The target is the ribosome-associated translation inhibitor RaiA from Hyphomicrobiales: MQTPLTVTFRNLEPSEAIEGHVRRRFADLGKLHSRIVDADVTIEAPQKRKVTGRAFKVHVRIGIPGPDINVTRESGLGNPAEDVNLAINDAFETAGRLLVERKREAAGH

The starting binder is an antibody Fv with a heavy chain (HC) and a light chain (LC): VH: QVQLVQSGAEVKKPGASVKVSCKAFGYSLKYSDIHWVRQAPGQGLEWVGWIDYDDGETNYAQKFQGRVTMTRDTSISTAYMELSRLRSDDTAVYYCARTTWLENYFSIWGQGTMVTVSS VL: DIQMTQSPSSVSASVGDRVTIACRASESIGSNLNWYQQRPGKAPQLLIYAASYLQSGVPSRFSGSGSGTDFTLTINSLQPEDFATYYCQQLYGDTATFGGGTKLEIK

Modelled complex:
Amino acid sequence: MQTPLTVTFRNLEPSEAIEGHVRRRFADLGKLHSRIVDADVTIEAPQKRKVTGRAFKVHVRIGIPGPDINVTRESGLGNPAEDVNLAINDAFETAGRLLVERKREAAGH
Amino acid sequence: QVQLVQSGAEVKKPGASVKVSCKAFGYSLKYSDIHWVRQAPGQGLEWVGWIDYDDGETNYAQKFQGRVTMTRDTSISTAYMELSRLRSDDTAVYYCARTTWLENYFSIWGQGTMVTVSS
Amino acid sequence: DIQMTQSPSSVSASVGDRVTIACRASESIGSNLNWYQQRPGKAPQLLIYAASYLQSGVPSRFSGSGSGTDFTLTINSLQPEDFATYYCQQLYGDTATFGGGTKLEIK
């Protein structure tokens, strides 16, 4: 059984390529962290009137026993799809570090 | 696969108006801007403007302000460009093209609509 | 509005040649520059987006480079199907602007 993952695109077109990238990063995270229960990833477009910048928000929520891990990152302002993928990488890298820190805190009790 | 199919060629007299349609097949135009680009015979590409397909907001090149109106009908996946007070130098092929938030380029073009303005 | 200056306006070359086409923006546009190929009687087709990314299906002999104001399209080892007109386009602000075009003709 696969760990549940929901990928949501807010105010922008769905992308199979971006969703696939998210799912690959989540799978890699799961190989290292067995206590993950579920996750949500949201890709959100900027406000309409910000025409000179296309910074997207990437939201990653990882469900674990205890409080959830939540990470938000913004994309760069260059190539939208590539910059979103880079923000996804950064978000999952950060989520991984926070999962390690959560384990250390639990073990210290 | 997304296709943009435009209405057929038009022949108009100076002072008339023309309305060109651009219909999407095989994909939603949700989250899209529809751009219009024209090309006079033997000339380069000239941007006319865009319409936000979702909310109908428009932005026109200064050259066309006051003469162009862009609209859309979301019930039939169609965008329109209307150019009024036609002159002979409006003779051109008119193309529609699509952009989205993630695709800031014209990867999908309509086939073009020839508009001929002659007395 | 951002003006795009494209040079040369035409170039004559032979199959197998390497051709370079330049595009200059009147102000910085970052990497928000696209390149199009247009064959006679056809709609333009996307070659390069975001200055340097090849569109799917575009041969690897095409490449783009540059950022800010100065951009280059390079075609290595010209093929017969490459004889066409090429346009650069900025899509940085809320308007779009095309370069004047470069007609690539067989020598």

Numbering is sequential along each chain, and residues without an HC or LC label belong to RaiA. The site combines a nonpolar patch (Leu12, Ile18, Phe56 and Pro80), a polar loop edge (Asn11 and Glu13) and a basic stretch running from Lys48 to Arg54. In the starting design, HC Leu102 lies on the patch, HC Trp101 reaches from it to the basic stretch, HC Tyr31 covers the loop edge, and HC Asp33 forms a salt bridge with Lys48. All structures and effects described here are predictions, untested by experiment. Each variant is made from, and compared with, the best design so far, called the incumbent.

The combination of HC Thr100Val and HC Asn104Gly, both in CDR-H3, is computed to be strongly unfavorable. HC Thr100 hydrogen-bonds to Glu13, whereas HC Asn104 has no persistent partner, and the variant cannot be placed reliably on RaiA. Valine removes a hydroxyl and glycine may loosen the loop, but their effects cannot be separated.

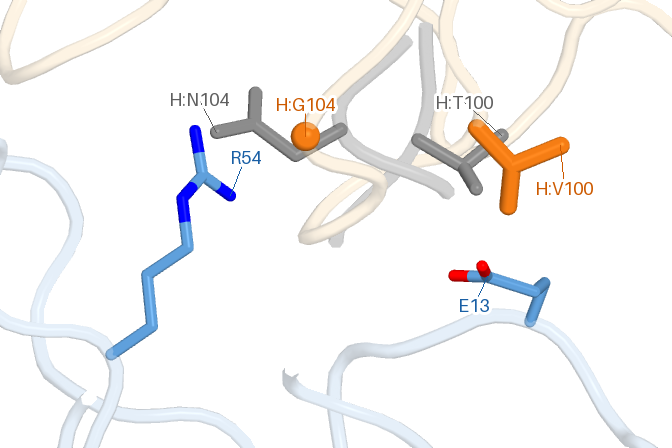
HC Thr100Val and HC Asn104Gly are overlaid on the earlier pose near Glu13 and Arg54, with old side chains gray, new ones orange and target residues blue. Throughout, dashed lines are the polar contacts of just the one model drawn; some don't hold up in repeat predictions, and the text doesn't count them.

HC Leu102Phe with LC Tyr53Asn is also computed to be strongly unfavorable. HC Leu102 fits against the nonpolar patch while its backbone hydrogen-bonds to Glu13, and LC Tyr53 in CDR-L2 rests on Glu82. No dependable binding mode remains after mutation. A rigid aromatic ring may fit poorly where leucine sits, although the light-chain change could contribute.

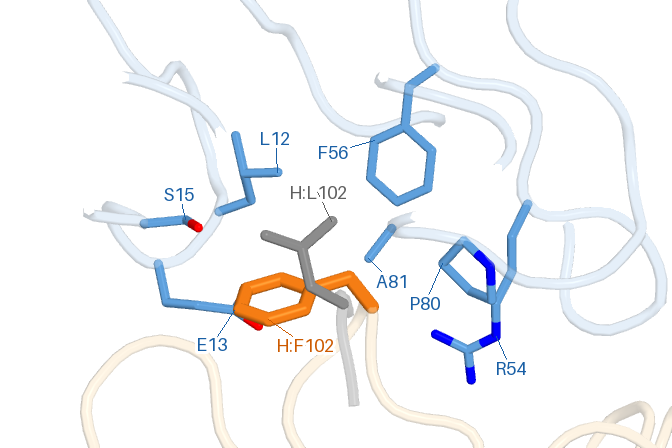
HC Leu102Phe is overlaid on the earlier pose among Leu12, Glu13, Ser15, Arg54, Phe56, Pro80 and Ala81.

The single CDR-H3 mutation HC Trp101Lys is computed to be favorable, and the variant becomes the incumbent. The tryptophan spreads across Leu12, Ala45, Pro46, Lys48, Arg54 and Phe56. Lysine keeps the packing against Leu12 and Ala45 and adds hydrogen bonds to the side chain and backbone of Asn11, while HC Tyr27 newly engages Glu13. A flexible carbon chain ending in a hydrogen-bond donor plausibly suits this boundary between nonpolar and polar surface.

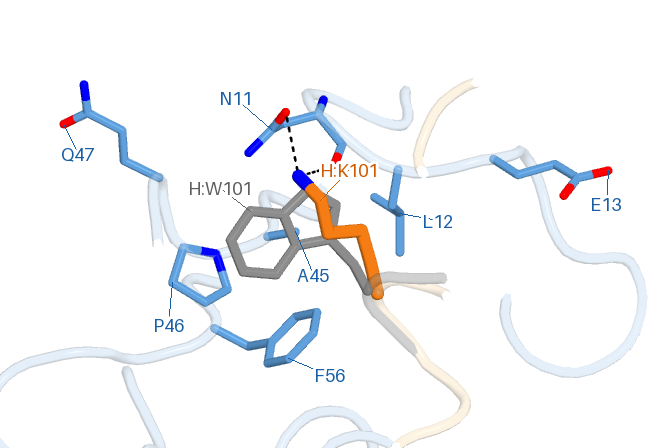
HC Trp101Lys is shown with Asn11, Leu12, Glu13, Ala45, Pro46, Gln47 and Phe56.

Together, HC Asp54Asn and LC Asp94Leu are computed to be neutral and are not retained. HC position 54, in CDR-H2, has no lasting contact in either form. In CDR-L3, LC Asp94 lies against Arg49, whereas the leucine only grazes Lys48 and Arg54. HC Tyr27 also lets go of Glu13, suggesting that this interaction is dispensable.

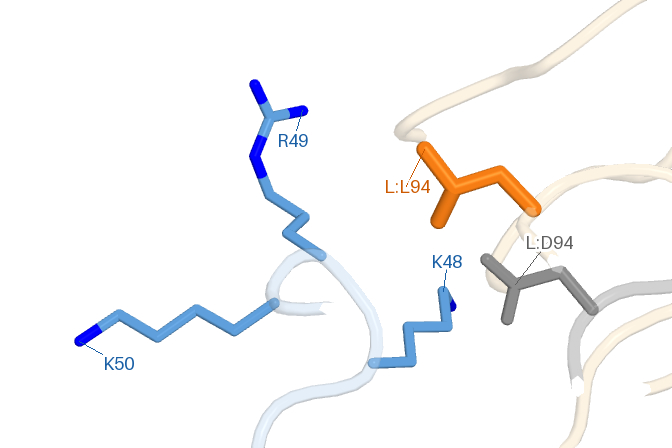
LC Asp94Leu is shown beside Lys48, Arg49 and Lys50.

A variant carrying HC Lys101Leu, LC Asn32Met and LC Tyr92Gly is computed to make little difference, so the incumbent stands. The leucine gives up the Asn11 hydrogen bonds and settles against Lys48 and Phe56. LC Met32 meets Gly78 more loosely than the asparagine does, and LC Gly92 loses a marginal contact with Leu77. The binder also shifts, taking HC Asn104 off Pro80. The new packing may offset these losses.

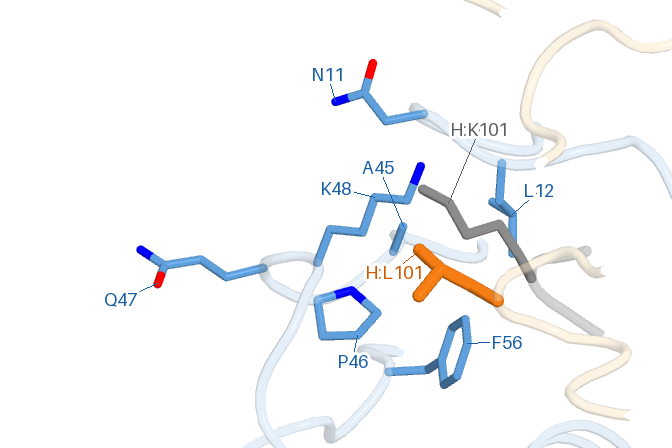
HC Lys101Leu is shown with Asn11, Leu12, Ala45, Pro46, Gln47, Lys48 and Phe56.

Introducing HC Lys30Glu, HC Asp52Tyr and HC Lys101Gly is computed to be highly unfavorable. HC Lys30 has no regular partner, but HC Asp52 forms a salt bridge with Lys48, and HC Lys101 engages Asn11, Leu12 and Ala45. The variant has no well-defined position on the target. Removing both a complementary charge and an interface side chain is a plausible cause, though neither is tested alone.

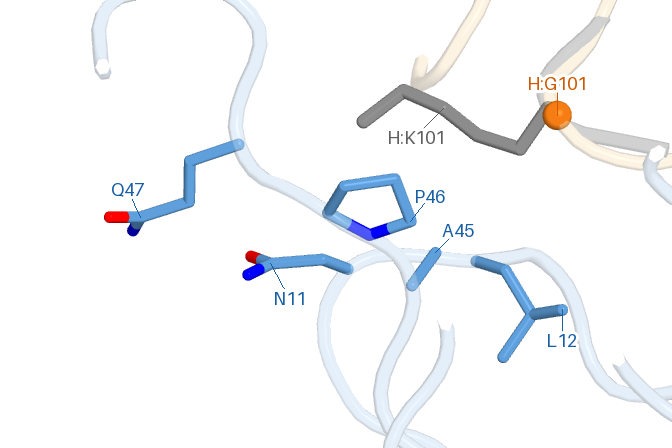
HC Lys101Gly is shown with Asn11, Leu12, Ala45, Pro46 and Gln47.

On its own, HC Asp54Asn is computed to be neutral and is not adopted. Neither the acid nor the amide makes a stable contact, so this charge appears to contribute little despite the basic character of the site.

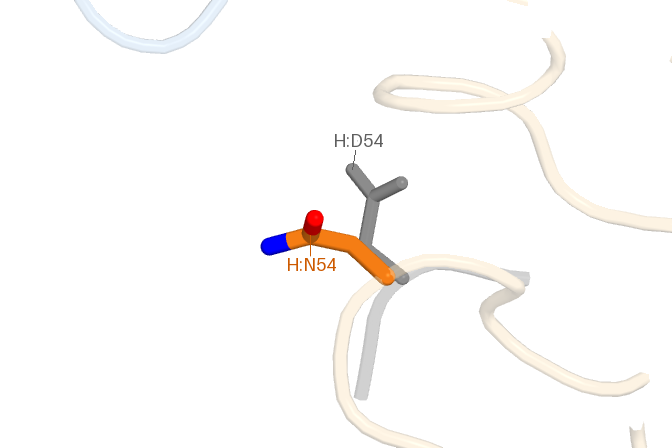
HC Asp54Asn is shown with no target residue near enough to draw.

In CDR-H1, HC Tyr31Arg is computed to be strongly unfavorable. The tyrosine lies across Asn11, Leu12 and Glu13, and with arginine there is no reliably predicted complex. Here the loss belongs to a single mutation. Although arginine could in principle pair with Glu13, the loop edge seems to prefer the broad face of a ring to a flexible cation.

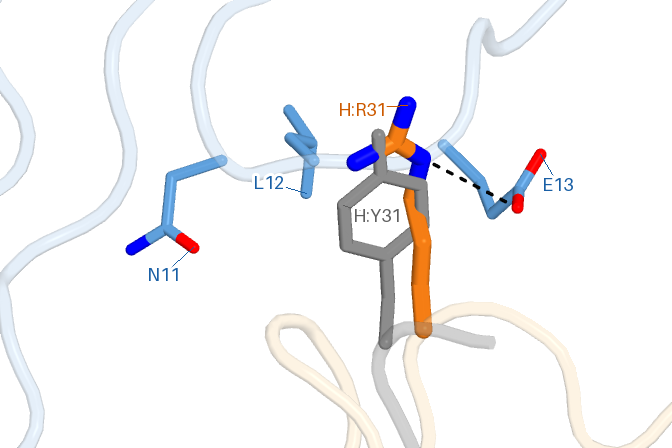
HC Tyr31Arg is shown against Asn11, Leu12 and Glu13.

The computed effect of HC Tyr27Arg, LC Tyr92Phe and LC Gly93Glu is negligible, leaving the incumbent in place. The hydrogen bond and packing between HC Tyr27 and Glu13 disappear, as do the faint contacts of LC Tyr92 with Leu77 and LC Gly93 with Arg49. None of the replacements finds a steady partner. Unlike HC Tyr31, HC Tyr27 therefore appears peripheral.

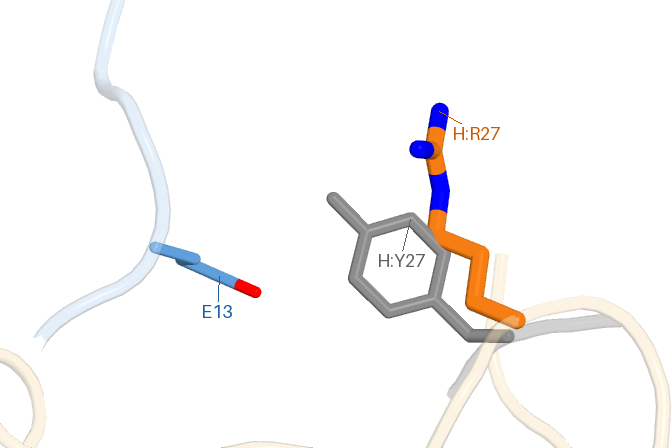
HC Tyr27Arg is shown near Glu13.

Pairing HC Asp54Asn with LC Tyr92Leu is likewise computed to be neutral, and neither is kept. HC position 54 remains unengaged, while LC position 92 trades a glancing contact with Leu77 for one with Arg54. HC Lys101 loses its hydrogen bond to the Asn11 side chain at no evident cost.

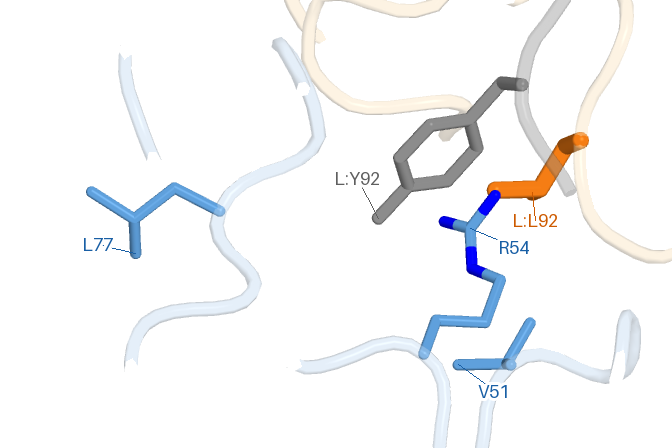
LC Tyr92Leu is shown with Val51, Arg54 and Leu77.

HC Asp33Asn with LC Asp94Glu is computed to be about level with the incumbent, which stays. In that design HC Asp33, in CDR-H1, forms its salt bridge with Arg49, and the uncharged asparagine only brushes this residue. The longer acid at LC position 94 rests on Lys50 instead of Arg49, and HC Tyr27 releases Glu13. Either the salt bridge contributes little here or the Lys50 contact compensates.

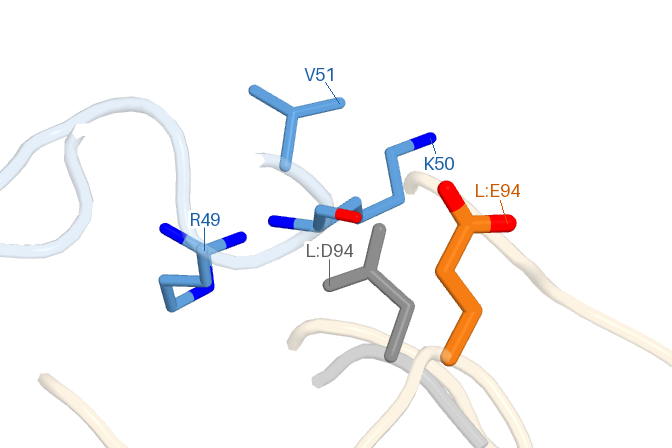
LC Asp94Glu is shown beside Arg49, Lys50 and Val51.

For HC Asp33Tyr, HC Glu57Arg and LC Tyr92Gly, the computed outcome is again neutral, and none is carried forward. The Arg49 salt bridge and the slight Leu77 contact vanish, while HC position 57 in CDR-H2 skims Lys48 with either charge. Glu13 leaves HC Tyr27 and hydrogen-bonds to HC Thr100 and the backbone of HC Leu102. This closer hold on the loop edge may balance a poorer charge match with the basic stretch.

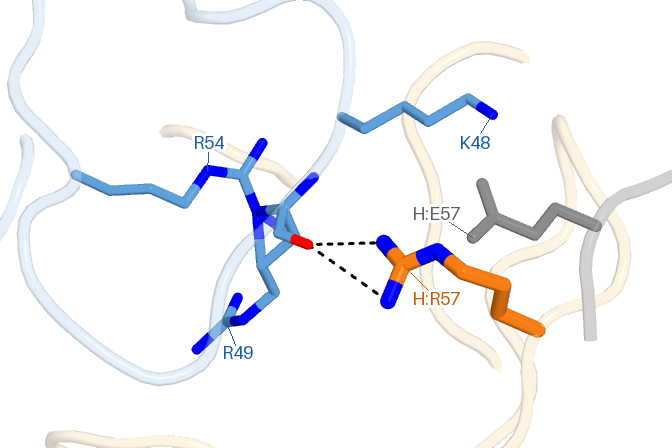
HC Glu57Arg is shown with Lys48, Arg49 and Arg54.

The CDR-L3 mutations LC Tyr92Lys and LC Asp94Met are computed to be favorable, and both enter the incumbent. LC Lys92 has no persistent contact, where the tyrosine grazes Leu77. LC Met94 packs against Lys50, where the aspartate meets Arg49, and HC Tyr27 loses its packing on Glu13. A nonpolar side chain can lie along the methylene groups of a lysine, which may explain the gain, but neither mutation is isolated.

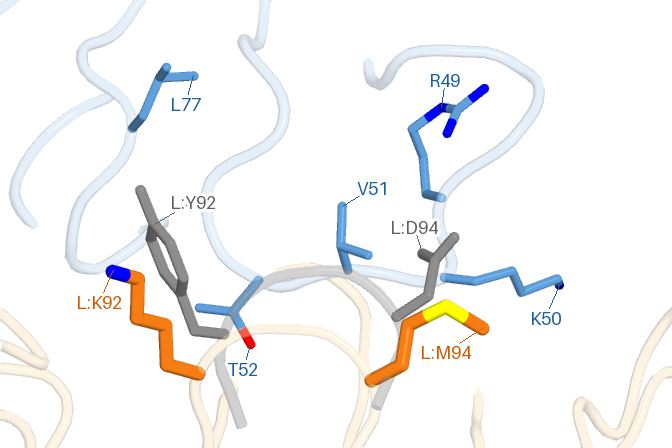
LC Asp94Met and LC Tyr92Lys are shown with Arg49, Lys50, Val51, Thr52 and Leu77.

Combining HC Asp52Tyr, HC Asp54Asn and HC Thr100Ile is computed to be highly unfavorable. In the incumbent, HC Asp52 lightly touches Lys50, HC Asp54 is unengaged and HC Thr100 hydrogen-bonds to Glu13. The variant yields no trustworthy arrangement. Both variants containing HC Asp52Tyr fare badly, hinting that a bulky ring is poorly accommodated there, although each carries other mutations.

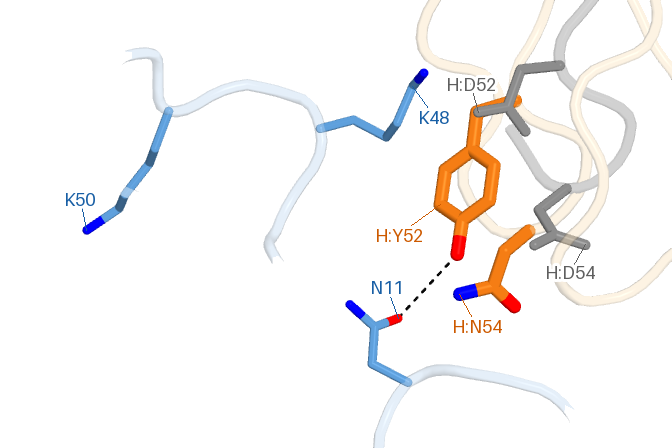
HC Asp52Tyr and HC Asp54Asn are shown with Asn11, Lys48 and Lys50.

Combining HC Thr100Ile, LC Tyr53Asn and LC Met94Leu is computed to be favorable and gives a new incumbent. HC Ile100 forfeits the hydrogen bond to Glu13 and scarcely reaches it, LC Asn53 loses the tyrosine's hydrogen bond to Glu82, and HC Lys101 no longer bonds to Asn11. The gains lie along the basic stretch. LC Leu94 contacts Arg54 as well as Lys50, HC Trp50 packs against Arg49, HC Asp52 forms a salt bridge with Arg49, and the backbone of HC Asp55 hydrogen-bonds to Lys48.

Closer engagement by CDR-H2 apparently outweighs the lost hydrogen bonds, though no single mutation can be credited. HC Thr100Ile and LC Tyr53Asn both occur in strongly unfavorable variants above, so those outcomes probably reflect the accompanying mutations or the sequence context.

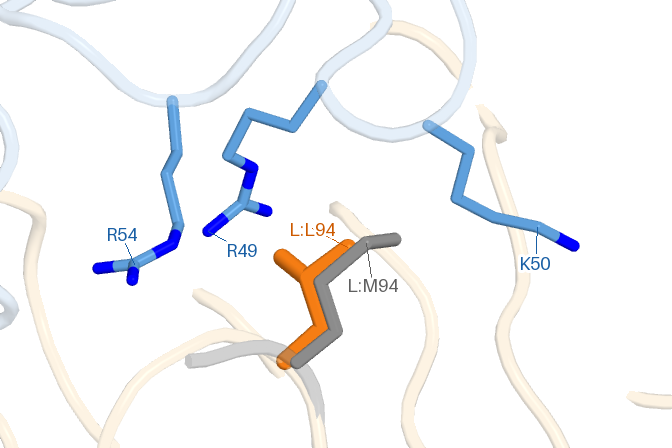
LC Met94Leu is shown with Arg49, Lys50 and Arg54, with the earlier binder overlaid on the new pose.

LC Lys92Val with LC Gly93Gln is computed to be strongly unfavorable. Only marginal contacts are lost locally, those of LC Lys92 with Leu77 and Gly78 and of LC Gly93 with Arg54. However, HC Asp33, HC Trp50 and HC Asp52 all switch from Arg49 to Lys48. This group may suit the flat guanidinium of arginine better than a lysine amine, but the contacts do not explain why it changes partner.

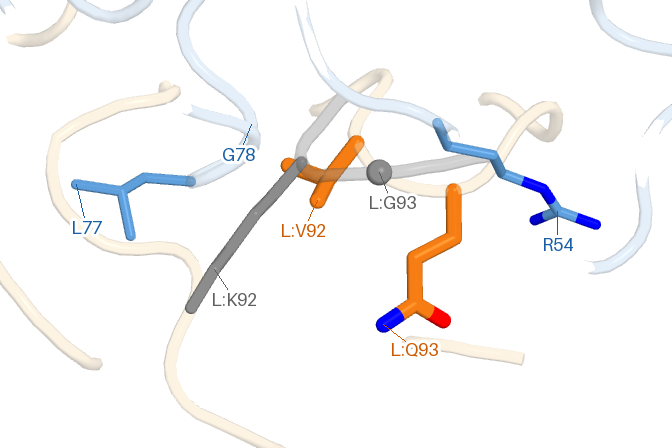
LC Lys92Val and LC Gly93Gln are shown with Arg54, Leu77 and Gly78.

The best design overall differs from the start by HC Thr100Ile, HC Trp101Lys, LC Tyr53Asn, LC Tyr92Lys and LC Asp94Leu. It is computed to be far more favorable than the starting design, and its interface is predicted with moderate confidence.

Its sequence is: VH: QVQLVQSGAEVKKPGASVKVSCKAFGYSLKYSDIHWVRQAPGQGLEWVGWIDYDDGETNYAQKFQGRVTMTRDTSISTAYMELSRLRSDDTAVYYCARTIKLENYFSIWGQGTMVTVSS VL: DIQMTQSPSSVSASVGDRVTIACRASESIGSNLNWYQQRPGKAPQLLIYAASNLQSGVPSRFSGSGSGTDFTLTINSLQPEDFATYYCQQLKGLTATFGGGTKLEIK

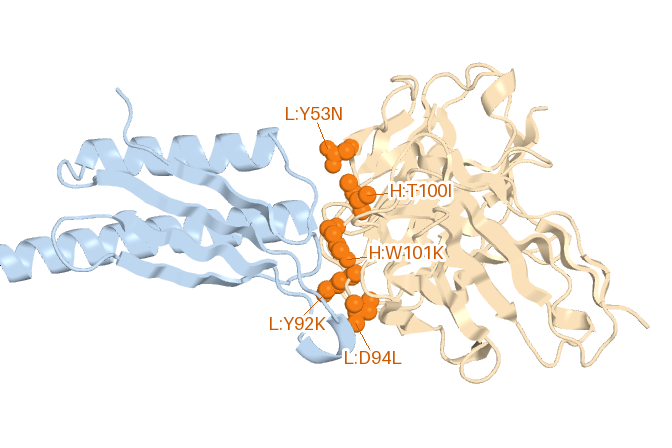
The final complex is shown with RaiA in pale blue, the binder in pale orange and side chains that differ from the start as orange spheres.

The predictions favor a binder that holds RaiA mainly through the heavy chain. At the loop edge and nonpolar patch, they favor the aromatic HC Tyr31 across Asn11 to Glu13 and the aliphatic HC Leu102 against Leu12, Ile18 and Phe56. At HC position 101, a slender side chain on Leu12 and Ala45 does well, with lysine preferred to tryptophan. Along the basic stretch, the favored arrangement mixes charge with packing: HC Asp33, HC Asp52 and HC Trp50 gather around Arg49, polar residues HC Asp55, HC Glu57 and HC Thr58 supply hydrogen bonds from Lys48 to Lys50, and the nonpolar LC Leu94 lies against Lys50 and Arg54. HC positions 27 and 54 appear permissive, and individual hydrogen bonds to Asn11, Glu13 or Glu82 can be traded away.

The clearest substitution to avoid is arginine at HC position 31. On the weaker evidence of combined mutations, the predictions also disfavor phenylalanine at HC position 102, tyrosine at HC position 52, glycine at HC positions 101 and 104, and the pairing of valine and glutamine at LC positions 92 and 93.